Mutating a nanobody against quinol monooxygenase YgiN

The target is quinol monooxygenase YgiN from Bacteroidota: MQQLTLAIKFTAPAEKREEFKQILTDLFITISNEKNFVNATIHEGIQNINEFLVYETWNDNLGDFLSIQMKKPYAVQFESTLDALKIVREPAAYSPFAHFGTHKISE

The starting binder is a nanobody, numbered sequentially along its chain: QVQLVESGGGLVQPRGSLRLSCAASGFTSGIYATSWYRQAPGKEREMVSTIWSLFDYTNYSDSVKGRFTISRDNAKNTVYLHMNSLKPEDTAVYYCNAARGDDEPWGQGTQVTVSS

Predicted structure:
Amino acid sequence: MQQLTLAIKFTAPAEKREEFKQILTDLFITISNEKNFVNATIHEGIQNINEFLVYETWNDNLGDFLSIQMKKPYAVQFESTLDALKIVREPAAYSPFAHFGTHKISE
Amino acid sequence: QVQLVESGGGLVQPRGSLRLSCAASGFTSGIYATSWYRQAPGKEREMVSTIWSLFDYTNYSDSVKGRFTISRDNAKNTVYLHMNSLKPEDTAVYYCNAARGDDEPWGQGTQVTVSS
Repeated sequence: MQQLTLAIKFTAPAEKREEFKQILTDLFITISNEKNFVNATIHEGIQNINEFLVYETWNDNLGDFLSIQMKKPYAVQFESTLDALKIVREPAAYSPFAHFGTHKISE
Repeated sequence: QVQLVESGGGLVQPRGSLRLSCAASGFTSGIYATSWYRQAPGKEREMVSTIWSLFDYTNYSDSVKGRFTISRDNAKNTVYLHMNSLKPEDTAVYYCNAARGDDEPWGQGTQVTVSS
């Protein structure tokens, strides 16, 4: 089984950042139910609070991921949302080869 | 509404090249993928190549890999298909298609003919 990690930085206009933060959180609640989903961590920028980093891993390859997941209604809606809110996206894709530690977000 | 207009088709000799253009106009918001399809006489329409908004990731049918290149110019709302090393079996009407929400507009098509 091939694994895929996406590291996607989003930059929101200041007046849209809280709205986008909620939209991003809601998206990953939905995504976390997908069969091939492994895990994700969503980060808020420390030096620029309008930046968010999504680090997500799937049991998939990039071509199949795009062909299957991008066609899901929530993904299609998310694409429209990025355009409507003028969110800048900088994606990168990786093949994970090692894993260390366990991780929980402090509450 | 989105309108797609293909151009750049024509008659070309084997091993020749063409560049097809798919210009999008109107409300282009929400397009997450643009594809080229082709349909030869008496055959089903088949996918040739797709470019995705995420990563500008591209994929190709096996029949065109290594010969065709898809690209996008966002400033012009135009997707290109660079066709090289053309063969008679590439003769078809080429259509572009934009994938968005619940709407998948198609262009009218442009004829490519590779002489045999």

Every structure and binding outcome here is a computed prediction, not a measurement.

Trial 1. Do S29G and Y57F together hurt the nanobody's binding?

Prediction: No, binding is essentially unchanged. In the binder's CDR1 loop, G29 gives up serine's hydrogen bond to target D83. In CDR2, F57 rests against target L62, G63 and L66 just as tyrosine does, suggesting that the ring matters more than its hydroxyl. The starting design remains the baseline, the best design so far, on which the next trial builds.

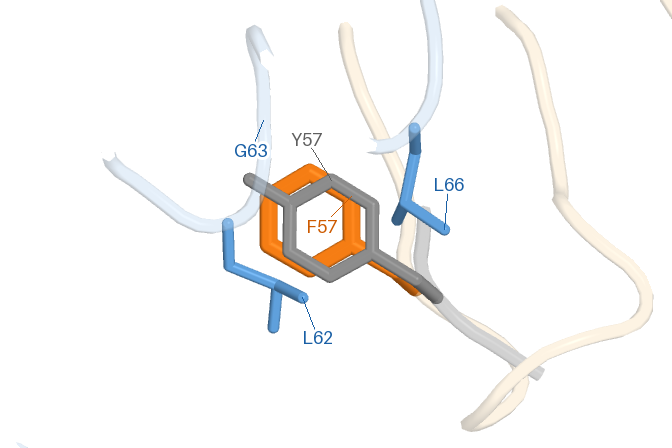
Y57F is shown with target L62, G63 and L66, with the old side chain gray, the new one orange and target residues blue. Each close-up shows one of several predicted models, with close polar atoms joined by dashes; the text goes by what most predictions agree on, which may be fewer bonds.

Trial 2. With S53N and L54V in CDR2, is binding tightened or loosened?

Prediction: Seemingly neither. N53 loses serine's hydrogen bond to target E79. Leucine 54 reaches target L66, M70, R89 and P91, whereas the shorter valine keeps only P91. Binder F55 gains contact with target L66, which may offset these losses. Neither mutation is kept.

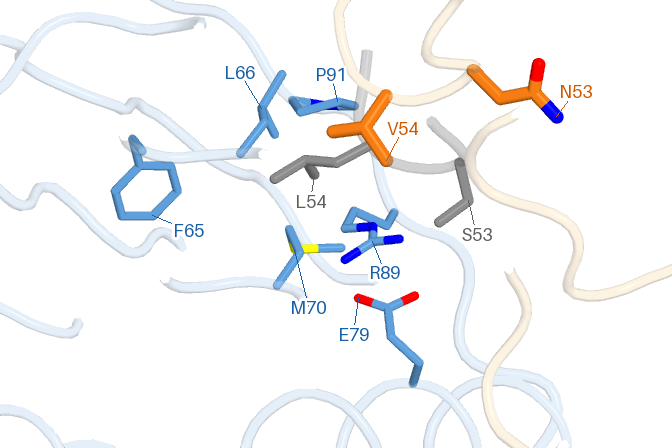
S53N and L54V are shown with target L66, M70, E79, R89 and P91.

Trial 3. Where does G30R belong: stronger binder, weaker binder, or no change?

Prediction: No change. This CDR1 glycine only grazes target S80 and D83, and arginine merely brushes S80, forming no salt bridge. Binder L54 also loses contact with target M70, at no evident cost. The baseline stays.

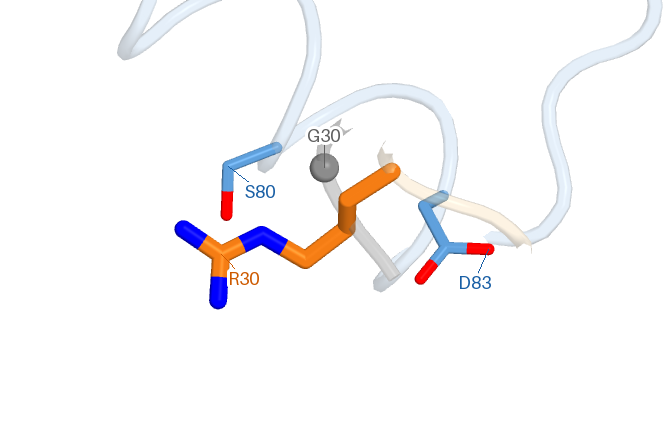
G30R is shown with target S80 and D83.

Trial 4. Does Y57R improve, impair, or maintain binding?

Prediction: It likely impairs binding. Tyrosine lies against target L62, G63 and L66, while the arginine variant cannot be placed reliably on the target. A charged side chain plausibly suits this nonpolar stretch of helix less well than a ring does. Y57 stays.

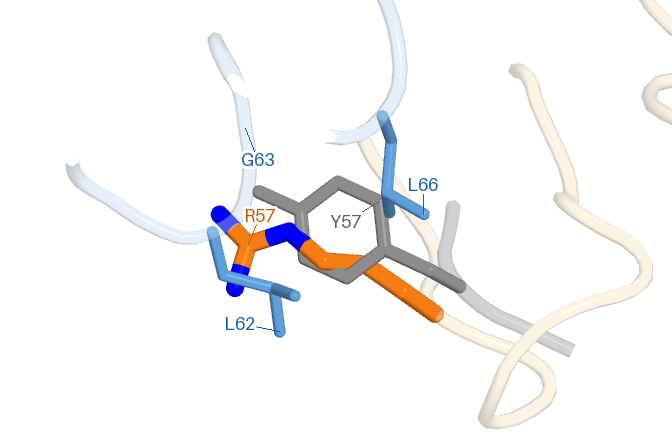
Y57R is shown with target L62, G63 and L66.

Trial 5. Would a variant with S29V and Y57V bind less well than the baseline?

Prediction: Yes, less well. The mutations remove the hydroxyl that bonds to target D83 and the ring that covers target L62, G63 and L66, and no dependable bound arrangement emerges. Either could be responsible, although the result fits a preference for an aromatic residue at binder position 57. Both are dropped.

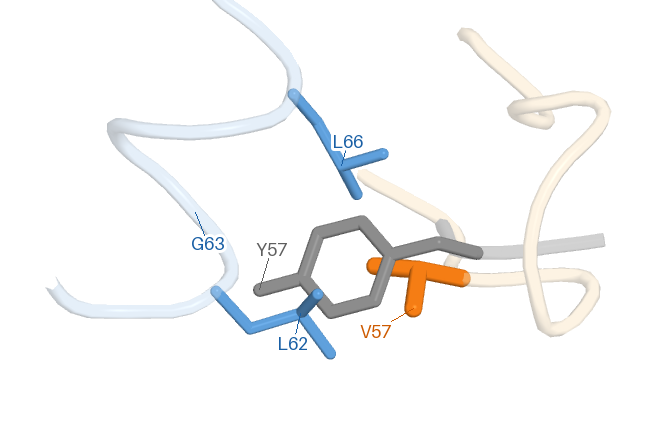
Y57V is shown with target L62, G63 and L66.

Trial 6. How does the binder with S53K compare with the baseline?

Prediction: It probably outperforms the baseline. Serine's hydrogen bond to target E79 gives way to a salt bridge between lysine and target D83. Pairing with this acidic helix face apparently outweighs both the nearby positive charge of target R89 and the loss of binder L54's contact with target M70. S53K joins the baseline.

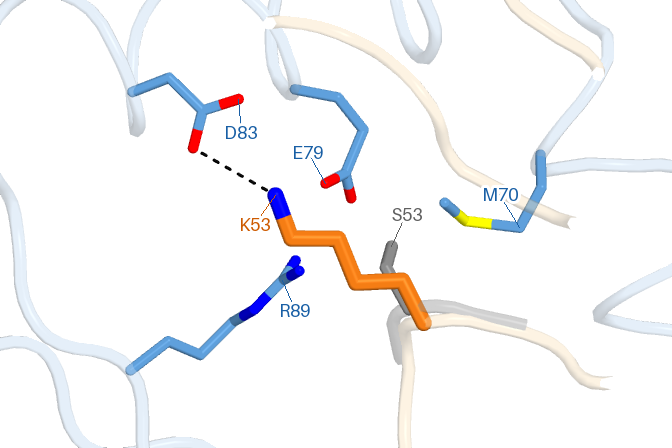
S53K is shown with target M70, E79, D83 and R89.

Trial 7. Does W52Y in CDR2 hurt binding?

Prediction: No, it helps. Tryptophan sits against target L66, S67 and M70, while tyrosine keeps only L66 and S67. The contacts do not explain the gain, though the smaller ring may be easier to accommodate beside this helix. W52Y is carried forward with S53K.

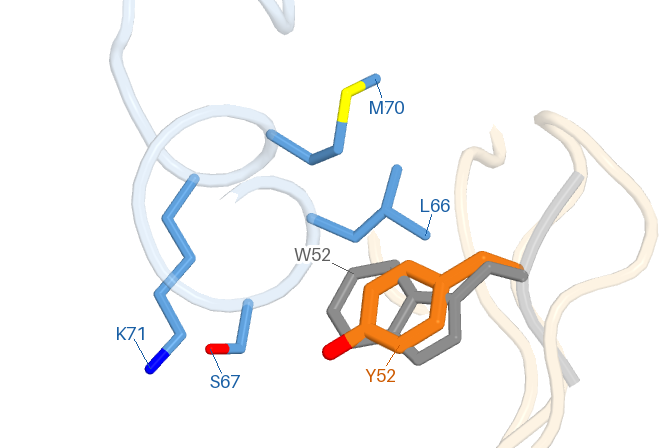
W52Y is shown with target L66, S67, M70 and K71.

Trial 8. With G101A in CDR3, is binding tightened or loosened?

Prediction: Loosened, by the look of it. Glycine hardly reaches target V76, whereas alanine presses against it. Added nonpolar contact usually helps, so the contacts leave this loss unexplained. The baseline keeps G101.

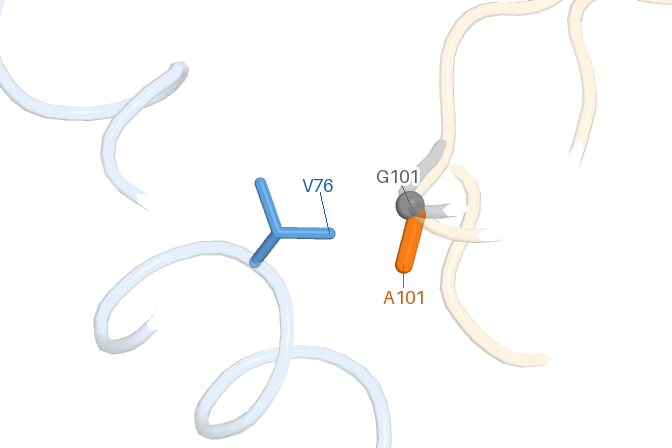
G101A is shown with target V76.

Trial 9. Do Y32V and Y52S give a stronger binder, a weaker binder, or no change?

Prediction: A much weaker binder. In CDR1, Y32 touches target M70, K71, V76 and E79, but valine retains only V76 and E79. S52 keeps target L66 and loses S67. Binder K53 gains a salt bridge to target E79, yet removing both rings may strip away too much packing. Their separate costs are unknown, and neither mutation is kept.

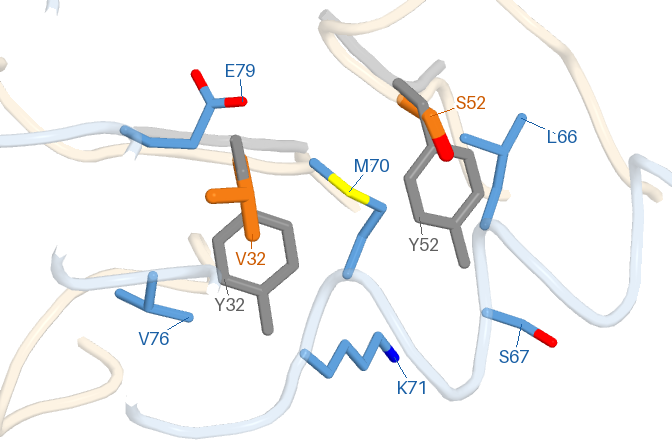
Y32V and Y52S are shown with target L66, S67, M70, K71, V76 and E79.

Trial 10. Do G30E and F55S improve, impair, or maintain binding?

Prediction: They likely impair it severely. In the baseline, G30 makes a backbone hydrogen bond to target D83, and F55 in CDR2 nestles among target L6, L62, P91, A92 and A93. The variant's placement is uncertain. Glutamate may repel D83, and serine is probably too small and polar for that hydrophobic patch, but the trial cannot separate these effects. Both are discarded.

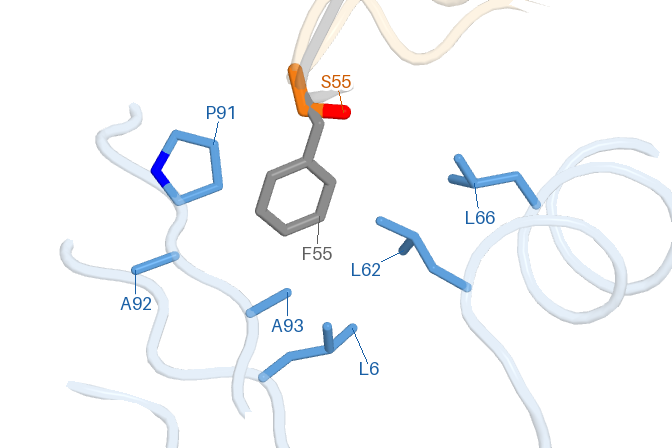
F55S, laid onto the earlier design's pose, is shown with target L6, L62, L66, P91, A92 and A93.

Trial 11. Would a variant with S29A and G101A bind less well than the baseline?

Prediction: Yes, less well. A29 lies against target D83 as the baseline's serine does, and A101 again closes in on target V76. Since G101A alone also falls behind, there is no clear reason to blame S29A. The baseline is unchanged.

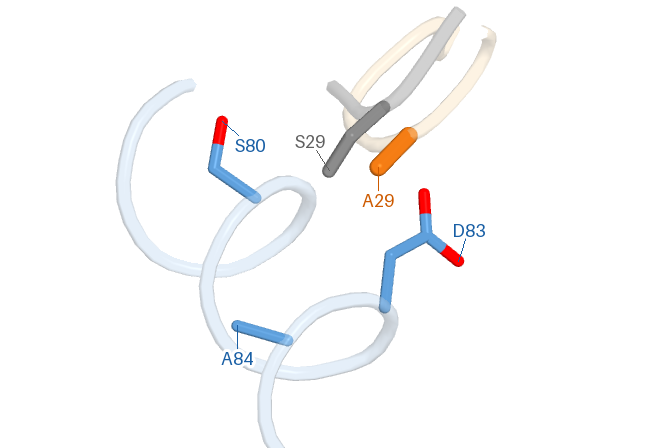
S29A is shown with target S80, D83 and A84.

Trial 12. How does the binder with Y32S and G101A compare with the baseline?

Prediction: It probably does better. S32 trades tyrosine's packing against target M70 and K71 for a hydrogen bond to the M70 backbone, while still touching V76 and E79. A101 meets both V76 and Q77 of the target. Elsewhere, binder S35 gains a hydrogen bond to target K71, binder Y52 reaches target M70, and binder K53 adds a salt bridge to target E79.

This variant differs from that of trial 8 only by Y32S, so serine makes the difference when A101 is present, perhaps by letting the loops settle closer. Whether alanine itself now helps is untested. Both mutations join the baseline.

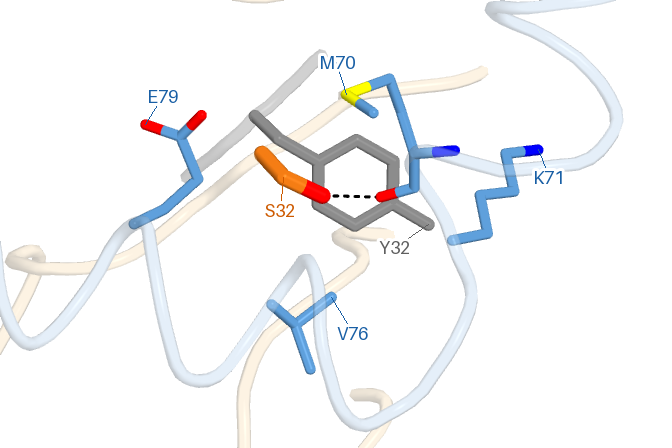
Y32S is shown with target M70, K71, V76 and E79.

Trial 13. Does R100F in CDR3 hurt binding?

Prediction: Yes, it hurts binding. Arginine and phenylalanine both only skim target V76. However, binder S32 loses contact with V76 and binder S35 loses its hydrogen bond to target K71, so the harm may be indirect. R100 stays.

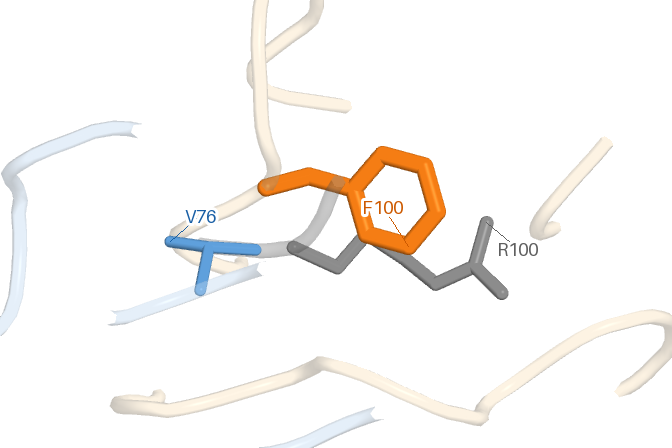
R100F is shown with target V76.

Trial 14. With Y52W, is binding tightened or loosened?

Prediction: Greatly loosened, by the look of it. Tryptophan keeps tyrosine's contacts with target L66, S67 and M70 and adds K71. Meanwhile, binder S32 loses its bond to the target M70 backbone and its contact with V76, and binder S35 no longer bonds to target K71. The larger ring seems to gain contact at its neighbors' expense. Y52 stays.

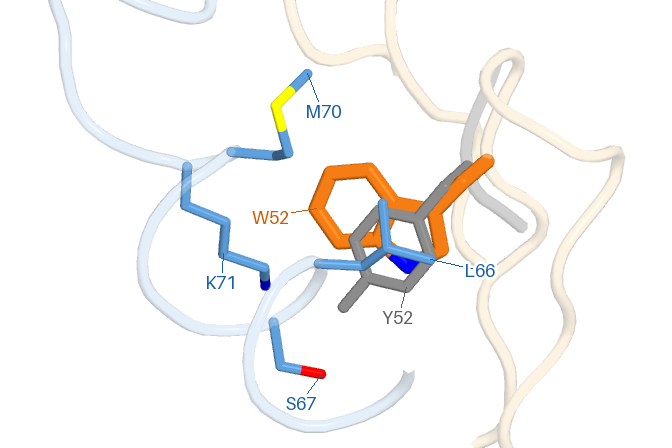
Y52W is shown with target L66, S67, M70 and K71.

Trial 15. Where does Y52H belong: stronger binder, weaker binder, or no change?

Prediction: A far weaker binder. Of target L66, S67 and M70, histidine holds only L66. Binder S32 also parts from target V76, and binder S35 loses its bond to target K71. Histidine may be too small and polar where tryptophan is too bulky. The baseline keeps tyrosine.

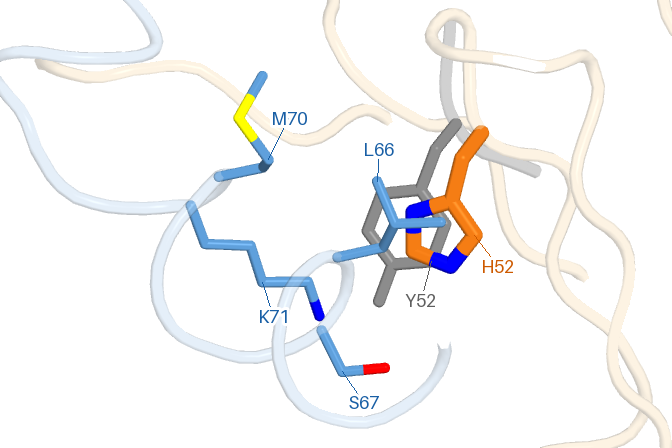
Y52H is shown with target L66, S67, M70 and K71.

Trial 16. Does S32R improve, impair, or maintain binding?

Prediction: It likely impairs binding sharply. Serine's hydrogen bond and close packing give way to glancing contacts with target M70, K71 and V76. The hydrogen bonds from binder G30 to target D83 and from binder S35 to target K71 also vanish. A long, positive side chain probably fits poorly here, near K71. S32 stays.

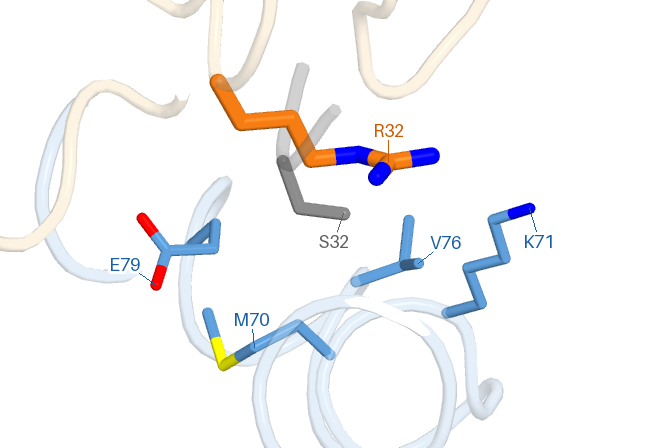
S32R is shown with target M70, K71, V76 and E79.

Trial 17. Would the G30K variant bind less well than the baseline?

Prediction: Yes, far less well. Lysine leans on target S80, but glycine's backbone hydrogen bond to target D83 disappears, as does binder K53's salt bridge to D83. G30R is tolerated in trial 3, where neither interaction exists, which suggests that the cost lies in disrupting them. G30 stays.

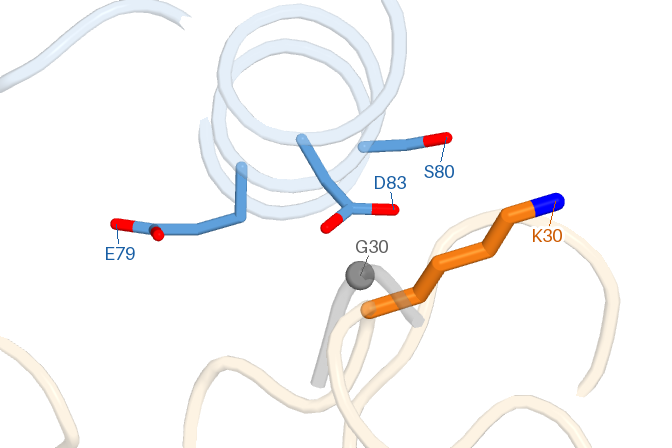
G30K is shown with target E79, S80 and D83.

Trial 18. How does the binder with N59R in CDR2 and A99P in CDR3 compare with the baseline?

Prediction: It probably underperforms the baseline. N59 scarcely meets target S67, whereas arginine lies against it, hydrogen bonds to it and to the target G63 backbone, and forms a salt bridge with target D64. A99 grazes target K71 and V76, and proline only V76. Despite arginine's gains, binder S32 loses target V76 and binder S35 loses its bond to target K71. Either mutation might shift the loops, and neither is kept.

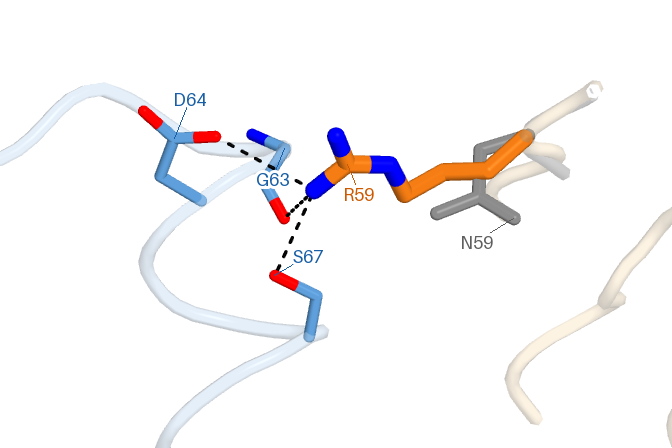
N59R is shown with target G63, D64 and S67.

The best design overall comes from trial 12 and carries Y32S, W52Y, S53K and G101A. It is predicted to bind far better than the start, with moderate confidence in the modelled interface.

Its sequence is: QVQLVESGGGLVQPRGSLRLSCAASGFTSGISATSWYRQAPGKEREMVSTIYKLFDYTNYSDSVKGRFTISRDNAKNTVYLHMNSLKPEDTAVYYCNAARADDEPWGQGTQVTVSS

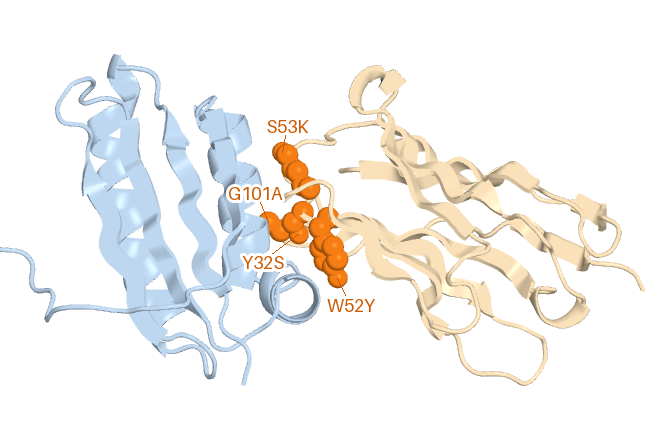
The final complex is shown with the target pale blue, the binder pale orange and the side chains of Y32S, W52Y, S53K and G101A as orange spheres.

For this target, the predictions favor a largely hydrophobic CDR2. Binder F55 covers the patch at target L6, L62 and P91 to A93, and an aromatic ring at binder position 57 lies along target L62, G63 and L66. L54 adds nonpolar packing, though valine is tolerated alongside S53N. At binder position 52, tyrosine is favored over both tryptophan and histidine, and at 53 a lysine pairs with target E79 and D83.

Around that core, the predictions favor small binder residues: glycine at 30 to bond with target D83, serine at 32 for the target M70 backbone, and serine at 35 for target K71. Alanine at 101 is supported only together with S32, while position 29 appears more forgiving. The predictions argue against removing the rings at 52, 55 and 57, against long charged side chains at 30 and 32 once those hydrogen bonds are in place, and against new contacts that cost binder S32 and S35 their hold on the target.